Mutating a minibinder against a Chitinophagaceae DUF4878 domain-containing protein

Target sequence: MKRILVPTLLFLAACSPVAKEYPVAENSFDAGREFIDACLKGDFEKAEFYMLKDSANSSYLKNIESLYRKNSREGRQQLREASINIREVDDLSQDSSIINYNNSFDTTAHKVKVLRKNGQWLVDLKYTYNPNL

Starting binder, a 64-residue helical miniprotein: SEEEEKEALLEEAMLLANELYEKAPGKKSVRMFMRRNRFHKNGGSIEQRKELIRELKEMLAALQ

Here is the predicted structure of the unmutated complex.
Amino acid sequence: MKRILVPTLLFLAACSPVAKEYPVAENSFDAGREFIDACLKGDFEKAEFYMLKDSANSSYLKNIESLYRKNSREGRQQLREASINIREVDDLSQDSSIINYNNSFDTTAHKVKVLRKNGQWLVDLKYTYNPNL
Amino acid sequence: SEEEEKEALLEEAMLLANELYEKAPGKKSVRMFMRRNRFHKNGGSIEQRKELIRELKEMLAALQ
């Protein structure tokens, strides 16, 4: 029993499908940029990775995706080419911040909340899209 | 004033950080550098913000 019984590690390395890996965001600035960039690129799988997962945020992300897909092909390409300007990271606490930003496609200032959960910084869309109260 | 200088330094650091992310998307050295979270509005002395700017300029120069 001290002999190593057939680890499949070599098979996993050789036969593994290409996996999409996203680095965990370890600060508020990075979380905000990765989420915003993912949305501009139309990469909503990546955007979901950087989002606090709950039913409200999932619904908000689906709406963002829907609006993205309503753009023409040319409009979507312009979004993919947009640069991101993080204007301010305003800490609400040790574990939450508001990011003020705009992009080169739209100069209107926008805000997104980021919070830290289990050592990981994630976007909480509930601040941005406060449903009709 | 000291508060105006701190704000101006942070604005410069943010501009450089935005440029660094645009020129080196997904580069691990950039992400490791950004992990220190020195871009928040209420953090950092004047000297710390000057150091941050110097480091950002060095990283941008290294990309050329």

The target site comprised a loop (E26, N27), a helical patch (S28, F29, D30, R33, E34) and a strand running from I84 to D90. It offered the nonpolar side chains of F29 and I86 among many charged groups, and the binder faced it with helices 1 and 2. All structures and outcomes here were computed predictions, not laboratory measurements.

Round 1. The pair Y21Q and R35L was flagged in the prediction as probably looser than the running best, then the starting design. Binder Y21, in helix 1, had rested against target F29 and R33 and hydrogen-bonded to D30, while binder R35, in helix 2, had formed a salt bridge with target E26. The variant could not be placed reliably; losing either the ring or the charge may have been responsible.

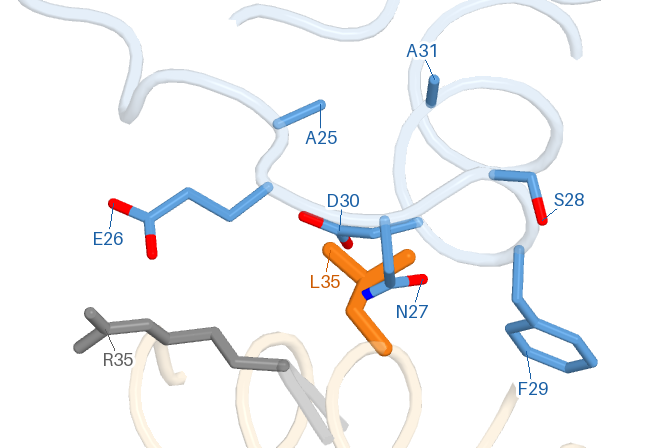
R35L overlaid on the earlier pose near target E26 and N27, with the old side chain gray, the new one orange and target residues blue. Throughout, dashed lines are the polar contacts of just the one model drawn; the text goes by what most predictions agree on, which may be fewer bonds.

Round 2. When E22L and K41Y were made, predicted binding went down. Binder E22, in helix 1, had paired with target R33, and binder K41, in helix 2, with target E88. Neither neutral replacement could keep its salt bridge, which may explain why no dependable pose emerged.

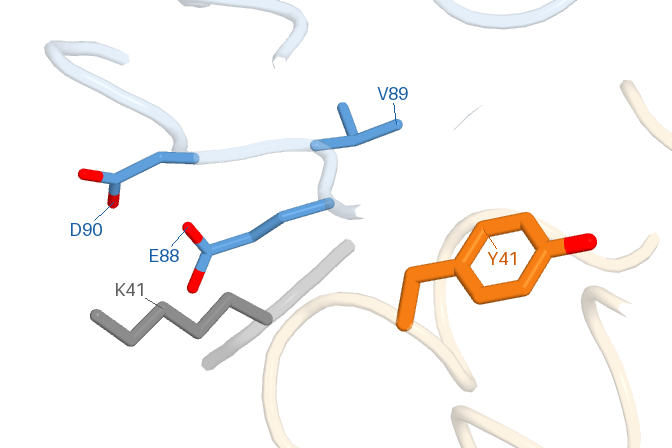
K41Y overlaid on the earlier pose beside target E88, V89 and D90.

Round 3. It seemed that Y21W, R31M, R35F and N42Q left predicted affinity lower. Binder R31 and R35 had complemented the target's acidic D30, E34 and E26, whereas binder N42 had only grazed target D90 and D91. Making both arginines nonpolar while enlarging the ring at 21 plausibly spoiled that match, although the variant's placement was uncertain. The starting design remained the running best.

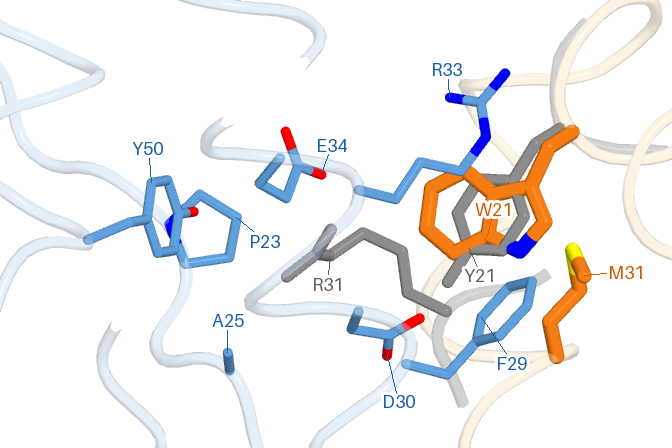
Y21W and R31M with target P23, F29, D30, R33 and E34.

Round 4. The F33Y and H40L variant was set against the running best, and its predicted binding was far superior. In helix 2, binder F33 had made no lasting contact, but Y33 lay against target F29 and I86 and hydrogen-bonded to the backbone of I86 and E88. Tyrosine seemed to suit a spot where nonpolar side chains adjoined exposed backbone. Binder L40 gave up the histidine's hydrogen bond to target D91 and leaned on E88. The pose also shifted: binder E11 and M14 reached target R87, and binder V30 met target F29 as M14 left it. Neither mutation could be credited alone, and both were carried forward.

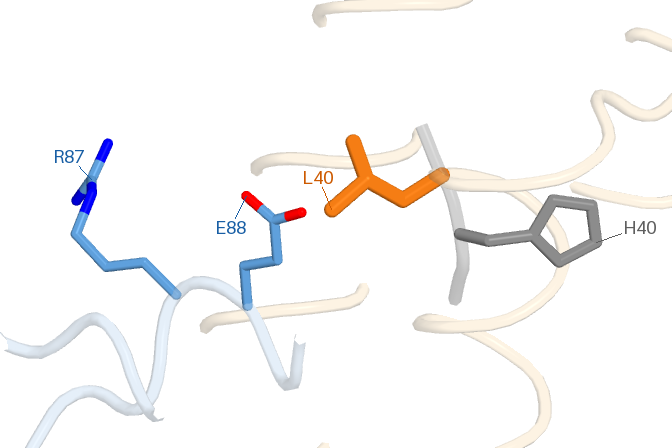
H40L near target R87 and E88, with the old binder overlaid on the new pose.

Round 5. Relative to the running best, G26S and F39M strengthened the predicted association. Neither binder position, 26 in a loop or 39 in helix 2, held a steady target contact in this pose, before or after mutation. Binder M14 gained contact with target N85, but the contacts did not clearly explain the improvement. Both mutations were kept.

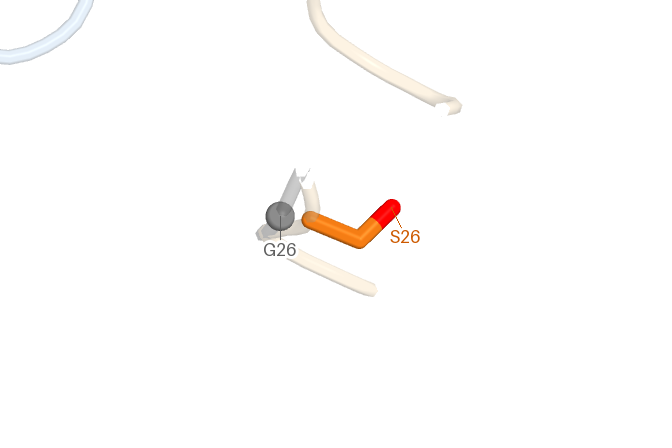
G26S in the binder, with no target residue close enough to be drawn.

Round 6. The pair E11K and L40F was flagged in the prediction as probably much looser than the running best. Binder E11, in helix 1, had formed a salt bridge with target R87, which lysine would be expected to repel. Phenylalanine also added bulk where binder L40 had met target E88. There was no reliable pose in which to check either idea.

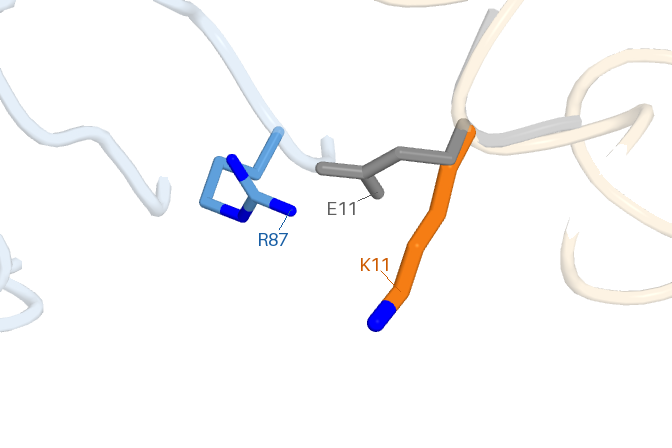
E11K overlaid on the earlier pose beside target R87.

Round 7. When M14A, N18Q, V30L and M34F were made, predicted binding fell sharply. Binder M14 had stretched across target N85, I86 and R87, and alanine kept none of this. Binder Q18, L30 and F34 all touched target F29, but binder Y33 lost its hydrogen bond to the target E88 backbone. Extra bulk around F29 apparently could not replace the hold on the strand.

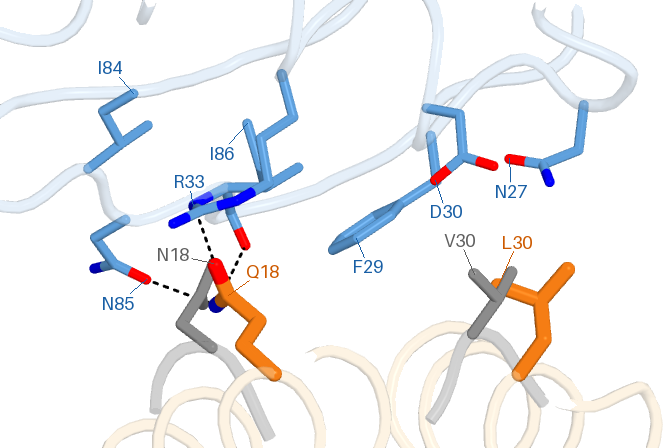
N18Q and V30L with target N27, F29, N85 and I86.

Round 8. It seemed that V30A and L40I left predicted affinity much lower. Binder V30 had sat against target F29, and binder L40 against target E88; the replacements only brushed these partners. Binder Y33 again lost its bond to the target E88 backbone. Shortening one side chain and moving the branch point of the other may have unsettled helix 2.

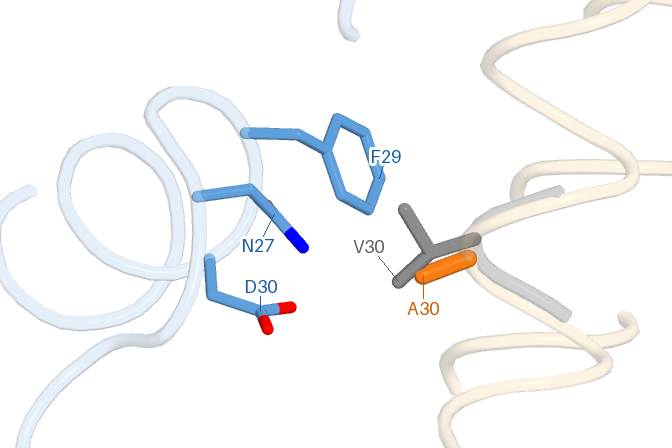
V30A near target N27, F29 and D30.

Round 9. The N18Y and Y21E variant was compared with the running best, and its predicted binding was far inferior. Binder N18, in helix 1, had hydrogen-bonded to target R33 and the I86 backbone, linking the site's helix and strand. Tyrosine was probably too large for that role, and glutamate at 21 would put a negative charge near target D30. No trustworthy arrangement was found.

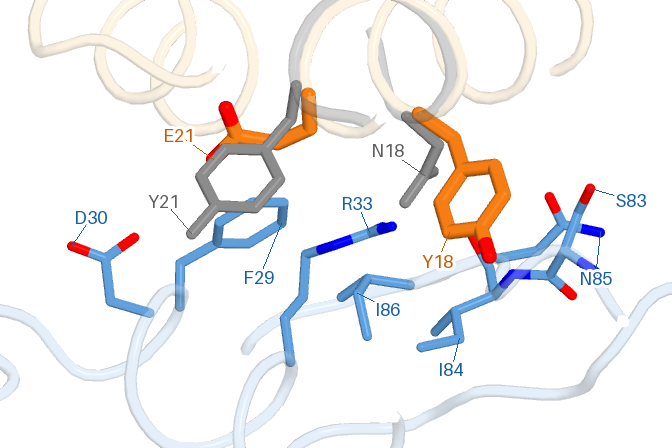
N18Y and Y21E overlaid on the earlier pose near target F29, D30, R33 and I86.

Round 10. Relative to the running best, N18R and K41R greatly weakened the predicted association. Binder N18 had bonded to target R33, which another arginine might repel. Binder K41 had bridged to target E88 and D90, and arginine preserved its charge but changed its shape. With the pose unresolved, the effects could not be separated.

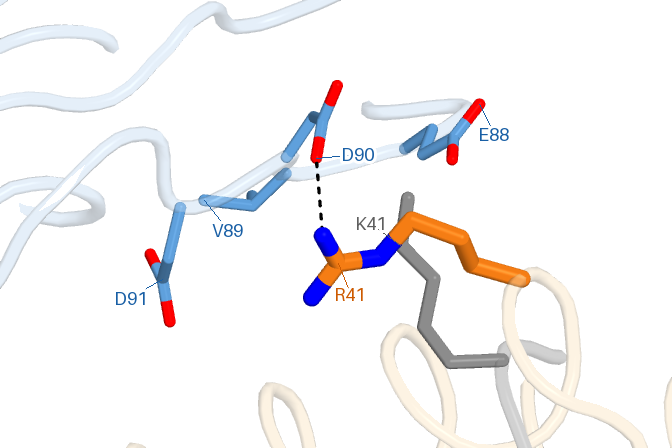
K41R with target E88, V89, D90 and D91.

Round 11. The pair R31K and L40H was flagged in the prediction as probably looser than the running best. Binder R31 no longer had a steady target partner, and lysine found none. The restored H40 still touched target E88, while binder M14 lost contact with target N85. This hinted that leucine was preferable at 40, without isolating it.

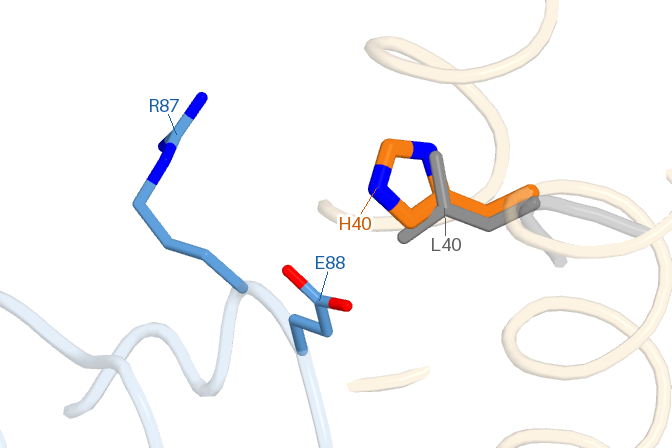
L40H beside target R87 and E88.

Round 12. When V30I, N37S, L40R and K41F were made, predicted binding dropped steeply. All lay on the contact face of helix 2, where V30 had met target F29, N37 had hydrogen-bonded to the target V89 backbone, and L40 and K41 had engaged target E88. Serine may have been too short, and phenylalanine could form no salt bridge, but the variant had no credible pose to inspect.

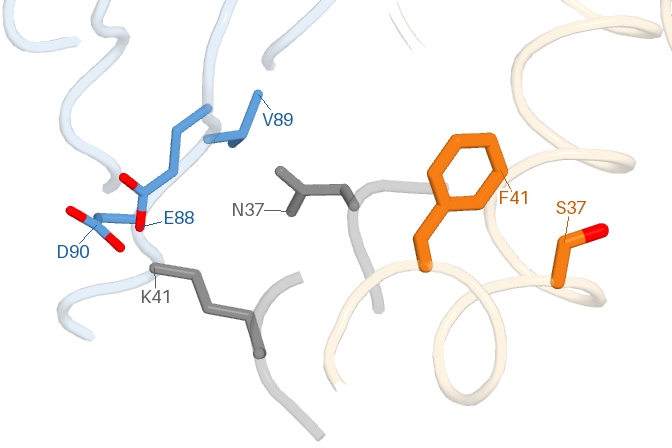
K41F and N37S overlaid on the earlier pose near target E88, V89 and D90.

Round 13. It seemed that Y21Q and Y33K left predicted affinity far lower. Both binder tyrosines had covered target F29 while hydrogen-bonding nearby, Y21 to target D30 and Y33 to the strand backbone. Flexible polar side chains presumably could not do both jobs, and the binder's position became uncertain.

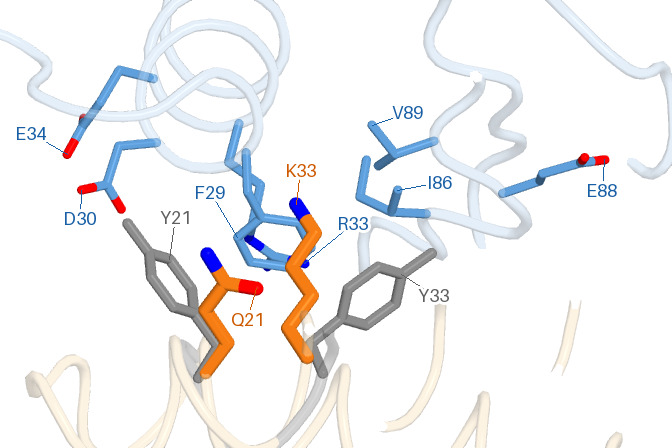
Y33K and Y21Q overlaid on the earlier pose near target F29, D30, I86 and E88.

Round 14. The E22D, K28R, R36Y and E58R variant was set against the running best, and its predicted binding was superior. Binder E22 had by then only skimmed target R33, whereas the shorter D22 formed a salt bridge with it. Binder Y36, in helix 2, kept the arginine's hydrogen bond to the target R87 backbone, and binder Y33 gained contact with target V89. Binder positions 28 (helix 2) and 58 (helix 3) made no steady contact either way. The new salt bridge was a plausible but unisolated contributor, and all four mutations were carried forward.

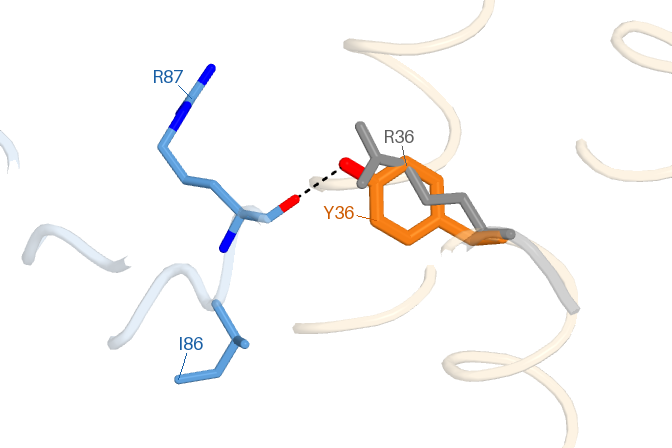
R36Y beside target I86 and R87.

Round 15. Relative to the running best, M14Y, Y21L, Y33N and N37M greatly weakened the predicted association. The binder lost both rings that had lain on target F29 and the amide at 37 beside target V89, and acquired a rigid ring where M14 had followed the strand. Any of these might have accounted for the lack of a well-defined pose.

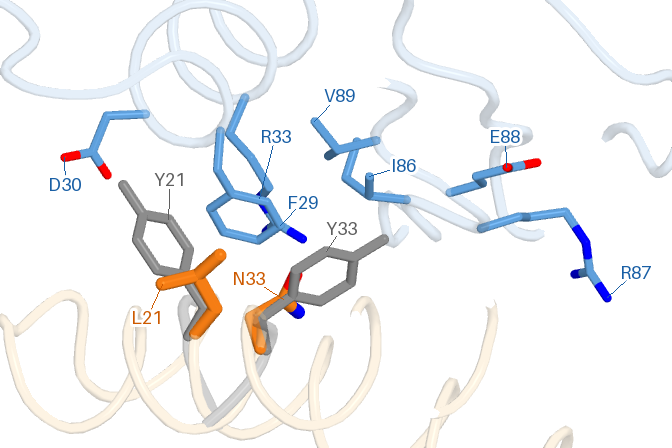
Y33N and Y21L overlaid on the earlier pose near target F29, D30, I86 and V89.

Round 16. The pair M14D and D22N was flagged in the prediction as probably much looser than the running best. Binder D14 scarcely reached target N85 and I86, which methionine had covered, and binder E11 lost its salt bridge to target R87. Binder N22 held target R33 through a hydrogen bond in place of a charge pair. A new bond from binder N18 to target N85 evidently did not compensate.

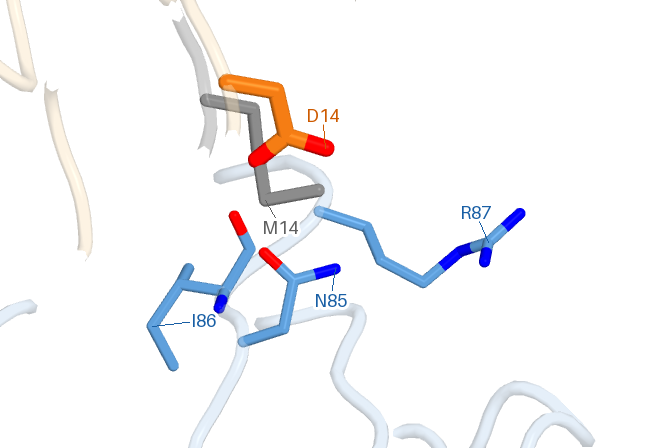
M14D with target N85, I86 and R87.

Round 17. When E11S and N37D were made, predicted binding went down a long way. Binder S11 lost the link to target R87. Binder D37 kept the hydrogen bond to the target V89 backbone but no longer nestled against that residue. Binder K41 gained a bond to the same backbone and lost its salt bridge to target D90. The missing charge pairs, and an added acid near the target's E88 and D90, were likely contributors.

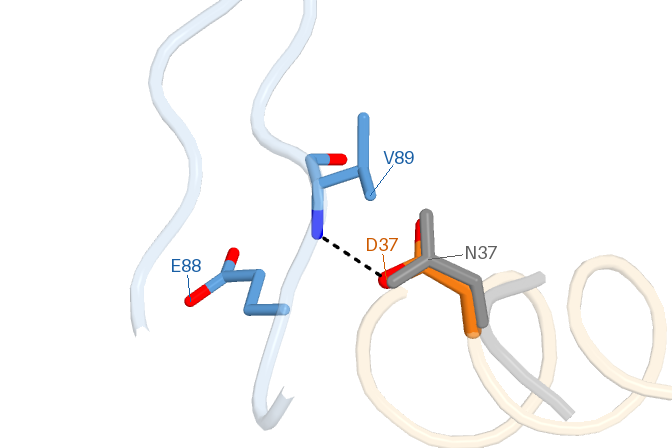
N37D beside target E88 and V89.

The overall best was the round 14 design, carrying E22D, G26S, K28R, F33Y, R36Y, F39M, H40L and E58R. Its interface was modelled with confidence, and its predicted binding was far better than that of the starting design.

Final sequence: SEEEEKEALLEEAMLLANELYDKAPSKRSVRMYMRYNRMLKNGGSIEQRKELIRELKRMLAALQ

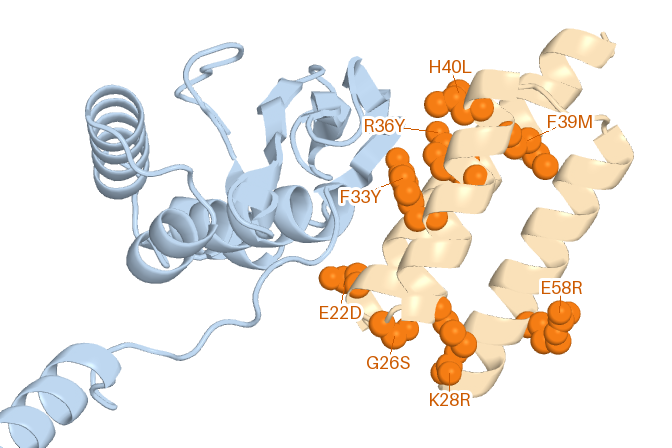
The whole final complex, with the target pale blue, the binder pale orange and side chains that differ from the start as orange spheres.

The predictions favored a binder that covered target F29 and I86 while hydrogen-bonding along the strand backbone. Because mutations always came in groups, the preference at each position was an inference. At the center, the favored binder had tyrosines at 21 and 33, each combining a ring with hydrogen bonding, valine at 30 against target F29, and a long, flexible, nonpolar methionine at 14 across the strand. Small neutral amides at 18 and 37 bonded to the backbone of target I86 and V89, leucine at 40 rested on target E88, and either arginine or tyrosine at 36 reached the target R87 backbone.

Around that center, the predictions favored complementary charges: binder E11 opposite target R87, binder D22 opposite target R33, and binder K41 opposite target E88 and D90. They disfavored variants that replaced either central tyrosine, shortened M14, enlarged N18, removed those charge pairs or brought like charges together. Even conservative swaps such as L40I and K41R appeared only in poorer variants, suggesting that this site was sensitive to side-chain shape as well as chemistry.